The antibody Fv studied here covers a surface of the Salmonella phage protein Eaf where helices, strands and loops meet, placing acidic side chains beside hydrophobic patches. All structures and outcomes are computed rather than measured, with binding predicted from a model's assessment of the interface.

Target: MSNIDKLNDHELVDLKRDIERELKRRAEGPKITTYYVVSCITDAQHFTDMDCALRCLKRVTEDLMEWVAESPENRDYVNRCTGIVGAKLQVEEMNLDHFNMCVAEKYFDDICYPPETAQ

Starting design: VH: QVQLQQSGPRLVRPSQTLSLTCAISGDSITYGKYRWSWIRQSPSRGLEWLGRTVGGLHGSNDYAVSVKSRITVNPDTSRNQFTLQLNSVTPEDTALYYCARGDRGTSSFSYYFDYWGQGTLVTVSS VL: QSALTQPASVSGSPGQSITISCTGTSSNIGRLKYVSWYQQHPDKAPKVLLYEVNKRPSGVSSRFSGSKSGNTASLTISGLQAEDQADYHCSSRSIFTPPVFGGGTKLTVL

Backbone model:
């Protein structure tokens, strides 16, 4: 126990406020945010924006459908790639400070394919 | 302006490891939209893509089937460069080796090679 | 054998237009928009001329144009100039296969 009985009333109020601030910070926990990953057989792309990730997923799926339809050899190649065959969307979590660093360093792909109305 | 500068030995003995380095200036290997490739050229096979790396968050490597068991491509973010290691070389690995930046353009995961290194002629001989 | 077939050589006179073909199977040229073209002068690295069939990067002359039809992509050079004498490579990929290159075409300017 510290010398709490030696503090004046202003010091006690300040200490109480500091304790309450620290307890609130602990109760709230570290701030987290989300980002999006679109994966296919050959590559993965990382996005900060869900709409861009969804447009990527749609584009990859359309490309897979076209490619598989073009020949039996292409279909056979995909069948040998066991596991995730087409495109997969994942939502991931990251500490907000780490996320802001990744944005600043341009770690995210963030290429946004045009919406269909623009094409 | 983006430049890719290659370095590495020009003569490698059979069964040894071919190692090349590609140093990047005017750009950063951490940028997630780029893929960093090795491509070689020989009279018998023309241009042949070997593999690529990425310096992004969930970067994975991809390699040509013909060399997949022998190749490693690694990023080095502290030096802003990437490397090729090709193990167990034979005279058939004699070629002009290029590094190249792959850019996606506006369509899905397809990449075209917009910047190339100067090339390194590697001879595999006793 | 390359999956993409190019003529070994083509020739033309200054001021003419020439076309270089790149023919593949339906699986690597057909419906996908990932054809790119590279120019390579002797003892130099390749330089991209076109990507996604017909798109020109900044700094590439509008004399270079591209198209595709069926399983064939084409590079057209209009107003042929002496400095166009070089090797030309096509490349294609799907998102599920690695890039492949054609065998190359030597352009001679007469």
């Amino acid at each position: 126990m510290s010398n709490i009985d030696k503090l004046n009333d202003h010091e006690l109020v300040d200490l109480k406020r500091d304790i309450e601030r620290e307890l609130k910070r602990r109760a709230e926990g570290p701030k987290i945010t989300t980002y999006y990953v679109v994966s296919c057989i050959t590559d993965a792309q990382h996005f900060t924006d869900m709409d861009c990730a969804l447009r990527c997923l749609k584009r990859v799926t359309e490309d897979l459908m076209e490619w598989v339809a073009e020949s039996p050899e292409n279909r056979d190649y995909v069948n040998r790639c066991t596991g995730i065959v087409g495109a997969k969307l994942q939502v991931e979590e990251m500490n907000l400070d780490h996320f802001n660093m990744c944005v600043a360093e341009k770690y995210f792909d963030d290429i946004c394919y045009p919406p269909e109305t623009a094409q | 302006q983006v430049q890719l500068q290659q370095s590495g030995p020009r003569l490698v003995r059979p069964s040894q490891t071919l190692s090349l380095t590609c140093a990047i200036s005017g750009d950063s290997i951490t940028y997630g939209k780029y893929r960093w490739s090795w491509i070689r050229q020989s009279p018998s096979r023309g241009l042949e893509w070997l593999g690529r790396t990425v310096g992004g968050l969930h970067g994975s490597n991809d390699y040509a089937v013909s060399v997949k068991s022998r190749i490693t491509v690694n990023p080095d973010t502290s030096r802003n460069q990437f490397t090729l290691q090709l193990n167990s070389v034979t005279p058939e690995d004699t070629a002009l080796y290029y590094c190249a930046r792959g850019d996606r353009g506006t369509s899905s995961f397809s990449y075209y090679f917009d910047y190339w290194g100067q090339g390194t002629l590697v001879t595999v001989s006793s | 054998q390359s999956a993409l077939t190019q003529p070994a050589s083509v020739s033309g006179s200054p001021g003419q237009s020439i076309t270089i073909s790149c023919t593949g199977t339906s699986s690597n040229i057909g419906r996908l928009k990932y054809v790119s073209w590279y120019q390579q002068h002797p003892d130099k690295a390749p330089k991209v001329l076109l990507y996604e069939v017909n798109k020109r990067p900044s700094g590439v002359s509008s004399r270079f144009s591209g198209s595709k039809s069926g399983n064939t992509a084409s590079l057209t050079i209009s107003g042929l100039q002496a400095e166009d004498q070089a090797d030309y490579h096509c490349s294609s990929r799907s998102i599920f296969t690695p890039p492949v290159f054609g065998g190359g075409t030597k352009l001679t300017v007469l």

Numbering is sequential along each chain. Initially, heavy-chain arginines pair with target Asp43 and Asp109, while the light chain lies against the target helix bearing Asp63 and Trp67. Each variant is compared with its parent, the best design so far.

## Variant 1

Changing light-chain Arg31 to Phe and Phe96 to Ser is disfavored by the calculation. Phe31, in CDR-L1, reaches target Trp67 and Asn74. In CDR-L3, Ser96 hydrogen-bonds to target Tyr77 but gives up packing against Ile41, Leu64 and Trp67. The pose also shifts, obscuring each change's contribution.

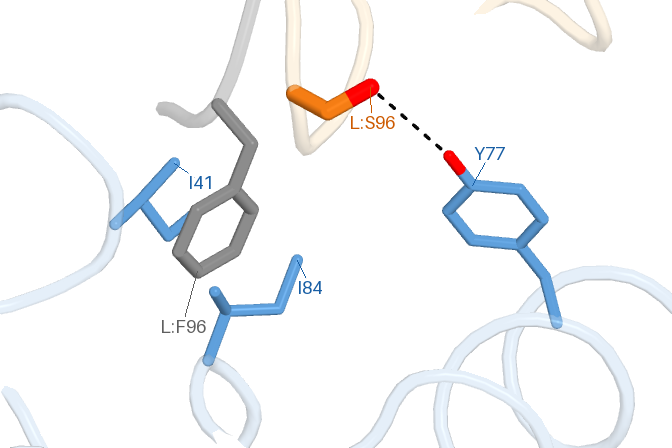
Light-chain Phe96 (gray) to Ser (orange), with target Ile41, Tyr77 and Ile84 (blue). Each close-up shows one of several predicted models, with close polar atoms joined by dashes; the text goes by what most predictions agree on, which may be fewer bonds.

## Variant 2

Light-chain Ser26 to Tyr, Ile95 to Asn and Thr97 to Gln are predicted to be severely damaging. No reliable pose emerges. Ile95 previously rested on target Val60 and Asp63, and Thr97 on target Trp67, so polar amides may replace this packing poorly.

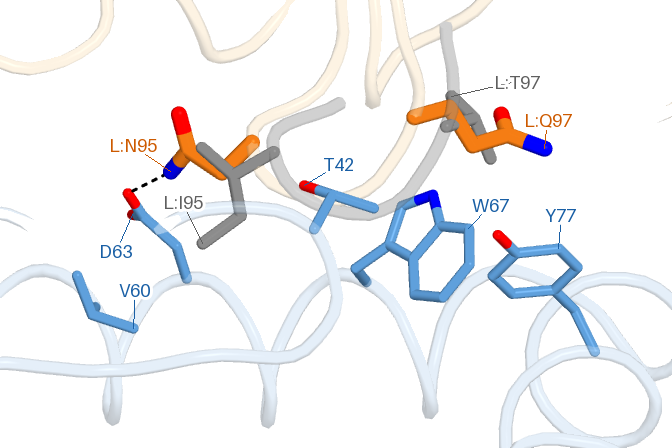
Light-chain Ile95 to Asn and Thr97 to Gln, with target Val60, Asp63 and Trp67.

## Variant 3

Heavy-chain Ser107 to Arg with light-chain Arg31 to Phe is expected to enhance affinity greatly. Both old residues only grazed the target. Arg107, in CDR-H3, forms salt bridges with target Asp63 and Glu66 despite nearby Arg59, while Phe31 packs against target Asp63, Leu64 and Trp67. Charge pairing and aromatic packing plausibly suit this partly acidic, partly hydrophobic helix. Neither change is isolated, and both are carried forward.

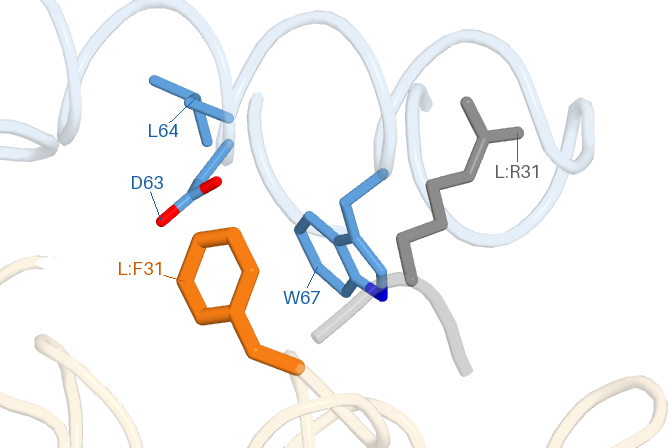
Light-chain Arg31 to Phe, with target Asp63, Leu64 and Trp67.

## Variant 4

With heavy-chain Tyr31 to Gln and Gly59 to Leu, plus light-chain Phe31 to His, the modelled interaction gets much weaker. Gln31 still touches target Lys106, and Leu59 makes no lasting contact. His31 hydrogen-bonds to target Trp67 and Glu70 but leaves Asp63 and Leu64, suggesting that polar bonds do not repay the lost packing.

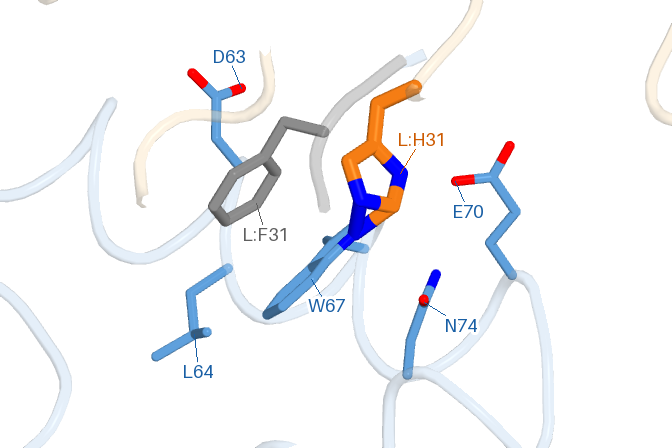
Light-chain Phe31 to His, with target Leu64, Trp67 and Glu70.

## Variant 5

Heavy-chain Arg104 to Leu, with light-chain Ser27 to Gly and Ile95 to Phe, is expected to reduce affinity. Leu104 cannot keep the salt bridge to target Asp109 or the hydrogen bonds to Ile111 and Tyr113, a likely cost. Phe95 trades target Cys40 and Gly86 for more helix contact, while position 27 stays peripheral.

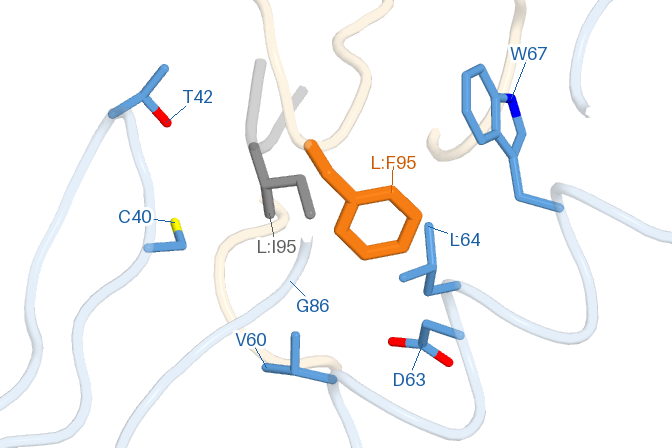
Light-chain Ile95 to Phe, with target Cys40, Val60, Trp67 and Gly86.

## Variant 6

Heavy-chain Gly55 to Pro and Ser108 to Ala, with light-chain Phe96 to Ser, are slightly favored by the calculation. Pro55 brushes target Tyr107. Ala108 stays against target Arg59 and Tyr113 but loses a hydrogen bond to the Cys56 backbone, and Ser96 surrenders aromatic packing. These contacts do not explain the gain, although heavy-chain Arg104 acquires a salt bridge to target Asp43. All three changes enter the parent.

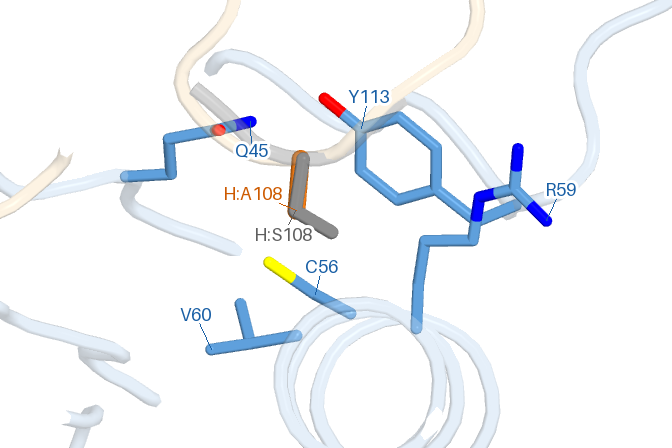
Heavy-chain Ser108 to Ala, with target Cys56, Arg59 and Tyr113.

## Variant 7

Heavy-chain Arg107 to Ser and Phe109 to Arg, with light-chain Thr97 to Gly, are strongly disfavored by the calculation. The model finds no convincing placement. Serine cannot form Arg107's salt bridges, and Phe109's site, lined by target Val38, Cys40, Val60 and Ala87, probably accommodates a charge poorly. Thr97 had little contact to lose.

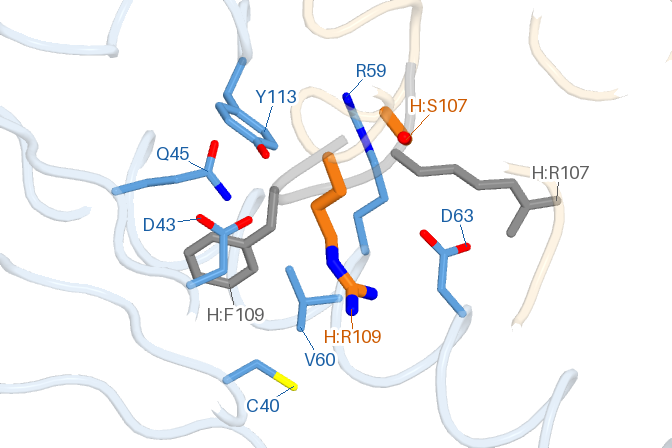
Heavy-chain Phe109 to Arg and Arg107 to Ser, with target Cys40, Val60 and Asp63.

## Variant 8

Combining heavy-chain Arg107 to Ser with light-chain Ser94 to His and Ser96 to Phe weakens the modelled interaction. His94 exchanges a backbone hydrogen bond to target Thr42 for contact with Trp67, and Phe96 again covers target Trp67, Tyr77 and Val85. The added packing apparently fails to offset the lost salt bridges to target Asp63 and Glu66.

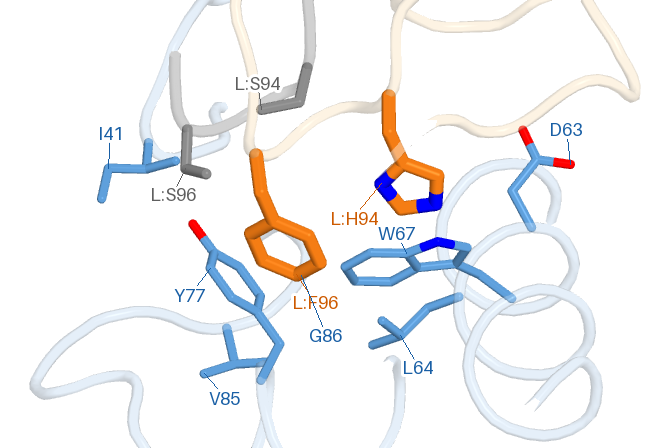
Light-chain Ser96 to Phe and Ser94 to His, with target Trp67, Tyr77 and Val85.

## Variant 9

Heavy-chain Lys33 to Gly and Ala108 to Leu are expected to reduce affinity sharply. The pose is uncertain. Glycine removes the side chain that lay on target Ile111, while leucine may crowd the space beside target Arg59 and Tyr113.

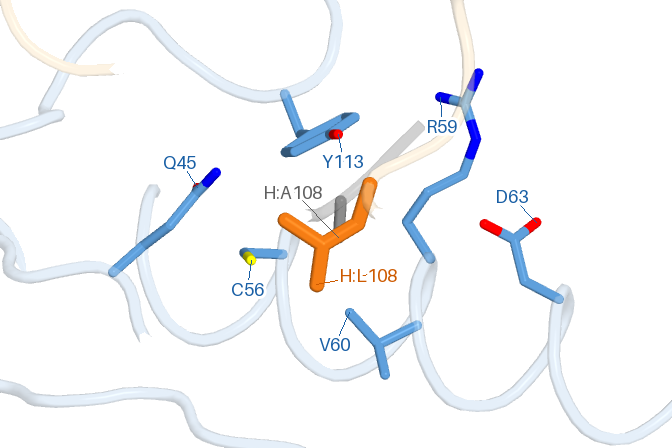
Heavy-chain Ala108 to Leu, with target Arg59 and Tyr113.

## Variant 10

Heavy-chain Ser60 to Tyr and Ala108 to Glu, with light-chain Phe31 to Met, are predicted to be damaging. Glu108 gains a salt bridge to target Arg59 and hydrogen bonds nearby, and Tyr60 remains marginal. However, Met31 loses target Leu64 and Trp67, the pose moves, and heavy-chain Gly32 loses its backbone bond to target Lys106. These losses seem to outweigh the local gain.

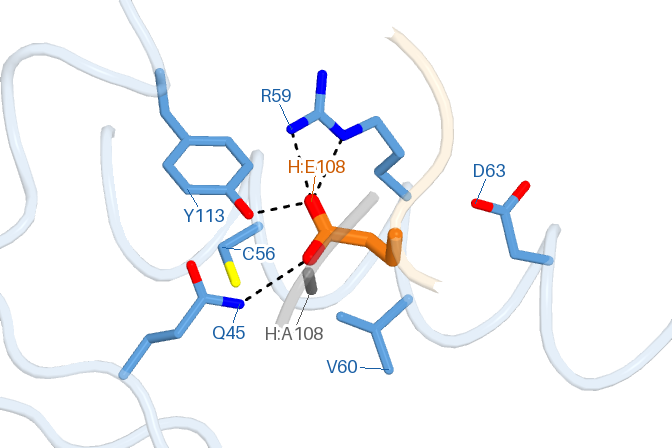
Heavy-chain Ala108 to Glu, with target Gln45, Arg59 and Tyr113.

## Variant 11

Light-chain Ser94 to Thr and Thr97 to Gly are predicted to be tolerated, with essentially no net effect. Both new residues merely skim the target near Ile41. Position 94's hydrogen bond to target Thr42 disappears, while heavy-chain gains and losses may cancel. The parent is retained.

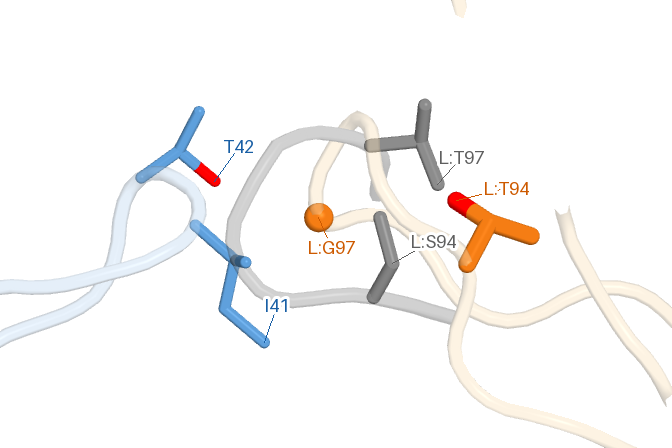
Light-chain Ser94 to Thr and Thr97 to Gly, with target Ile41 and Thr42.

## Variant 12

After heavy-chain Thr106 to Leu and light-chain Arg93 to Ser, the modelled interaction gets far weaker. Leu106 exchanges contact with target Pro115 for a backbone bond to Arg59, and Ser93 loses the hydrogen bond to target Thr42. The pose shifts and CDR-H1 bonds break, so either original residue may help orient the antibody.

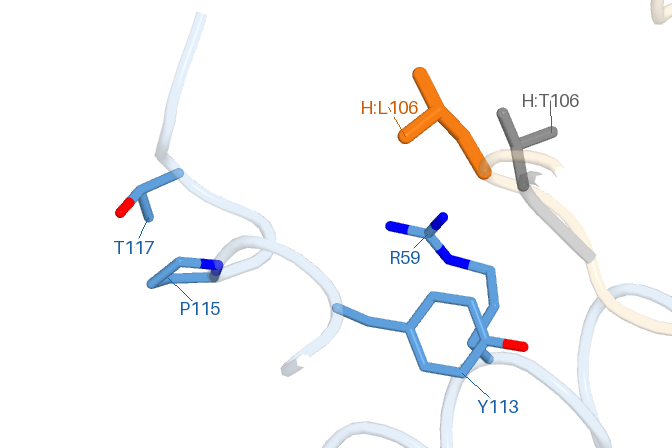
Heavy-chain Thr106 to Leu, with target Arg59 and Pro115.

## Variant 13

Heavy-chain Leu57 to Pro and His58 to Ser, with light-chain Pro98 to Leu, are predicted to be slightly advantageous. In CDR-H2, Pro57 keeps target His46, Cys102 and Phe108, leaves Tyr107, and adds Tyr35 and Met94. Leu98 settles against target Thr42, while Ser58 makes little contact. Closer nonpolar fit may explain the modest gain, and all three changes are kept.

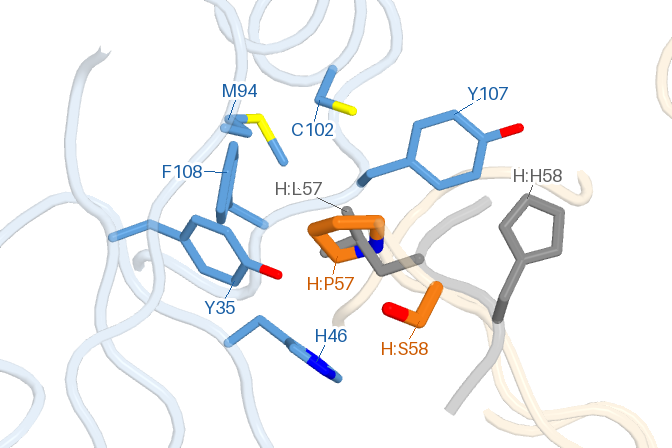
Heavy-chain Leu57 to Pro and His58 to Ser, with target Tyr35, His46 and Met94.

## Variant 14

Light-chain Ile95 to Gln and Ser96 to Tyr are heavily disfavored by the calculation. Gln95 loses packing against target Cys40, Val85 and Gly86, along with the backbone bond to Thr42. Tyr96 reaches target Cys40, Ile41 and Leu64, apparently without compensating.

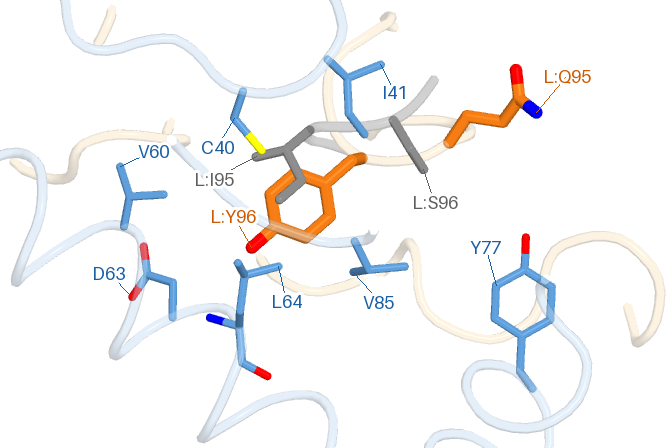
Light-chain Ser96 to Tyr and Ile95 to Gln, with target Cys40, Leu64 and Val85.

## What the predictions favor

Variant 13 is the best design overall, with much stronger predicted binding than the start. It accumulates the changes of variants 3, 6 and 13.

Final design: VH: QVQLQQSGPRLVRPSQTLSLTCAISGDSITYGKYRWSWIRQSPSRGLEWLGRTVPGPSGSNDYAVSVKSRITVNPDTSRNQFTLQLNSVTPEDTALYYCARGDRGTRAFSYYFDYWGQGTLVTVSS VL: QSALTQPASVSGSPGQSITISCTGTSSNIGFLKYVSWYQQHPDKAPKVLLYEVNKRPSGVSSRFSGSKSGNTASLTISGLQAEDQADYHCSSRSISTLPVFGGGTKLTVL

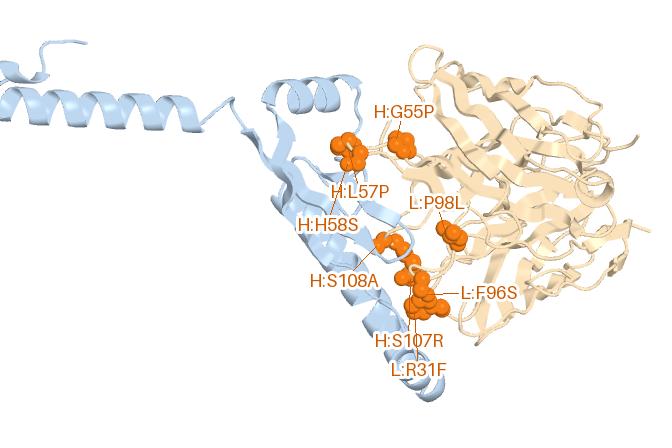
The final complex, with the target pale blue, the binder pale orange and changed side chains as orange spheres.

The predictions favor positive side chains facing the target's acids. Heavy-chain Arg107 meets target Asp63 and Glu66, heavy-chain Arg104 meets target Asp109, and heavy-chain Arg35 and Arg52 join light-chain Arg93 at target Asp43.

They also favor fitted nonpolar groups: heavy-chain Phe109 by target Val38 and Val60, light-chain Phe31 on target Trp67, and light-chain Ile95 by target Cys40 and Val85. In the heavy chain, proline or leucine suits position 57, and a small residue suits position 108.

Because changes were grouped, individual preferences remain inferences. The calculations argue against removing the interface arginines, putting bulk at heavy-chain 108 or charge at 109, and replacing light-chain Ile95 with an amide or aromatic side chain.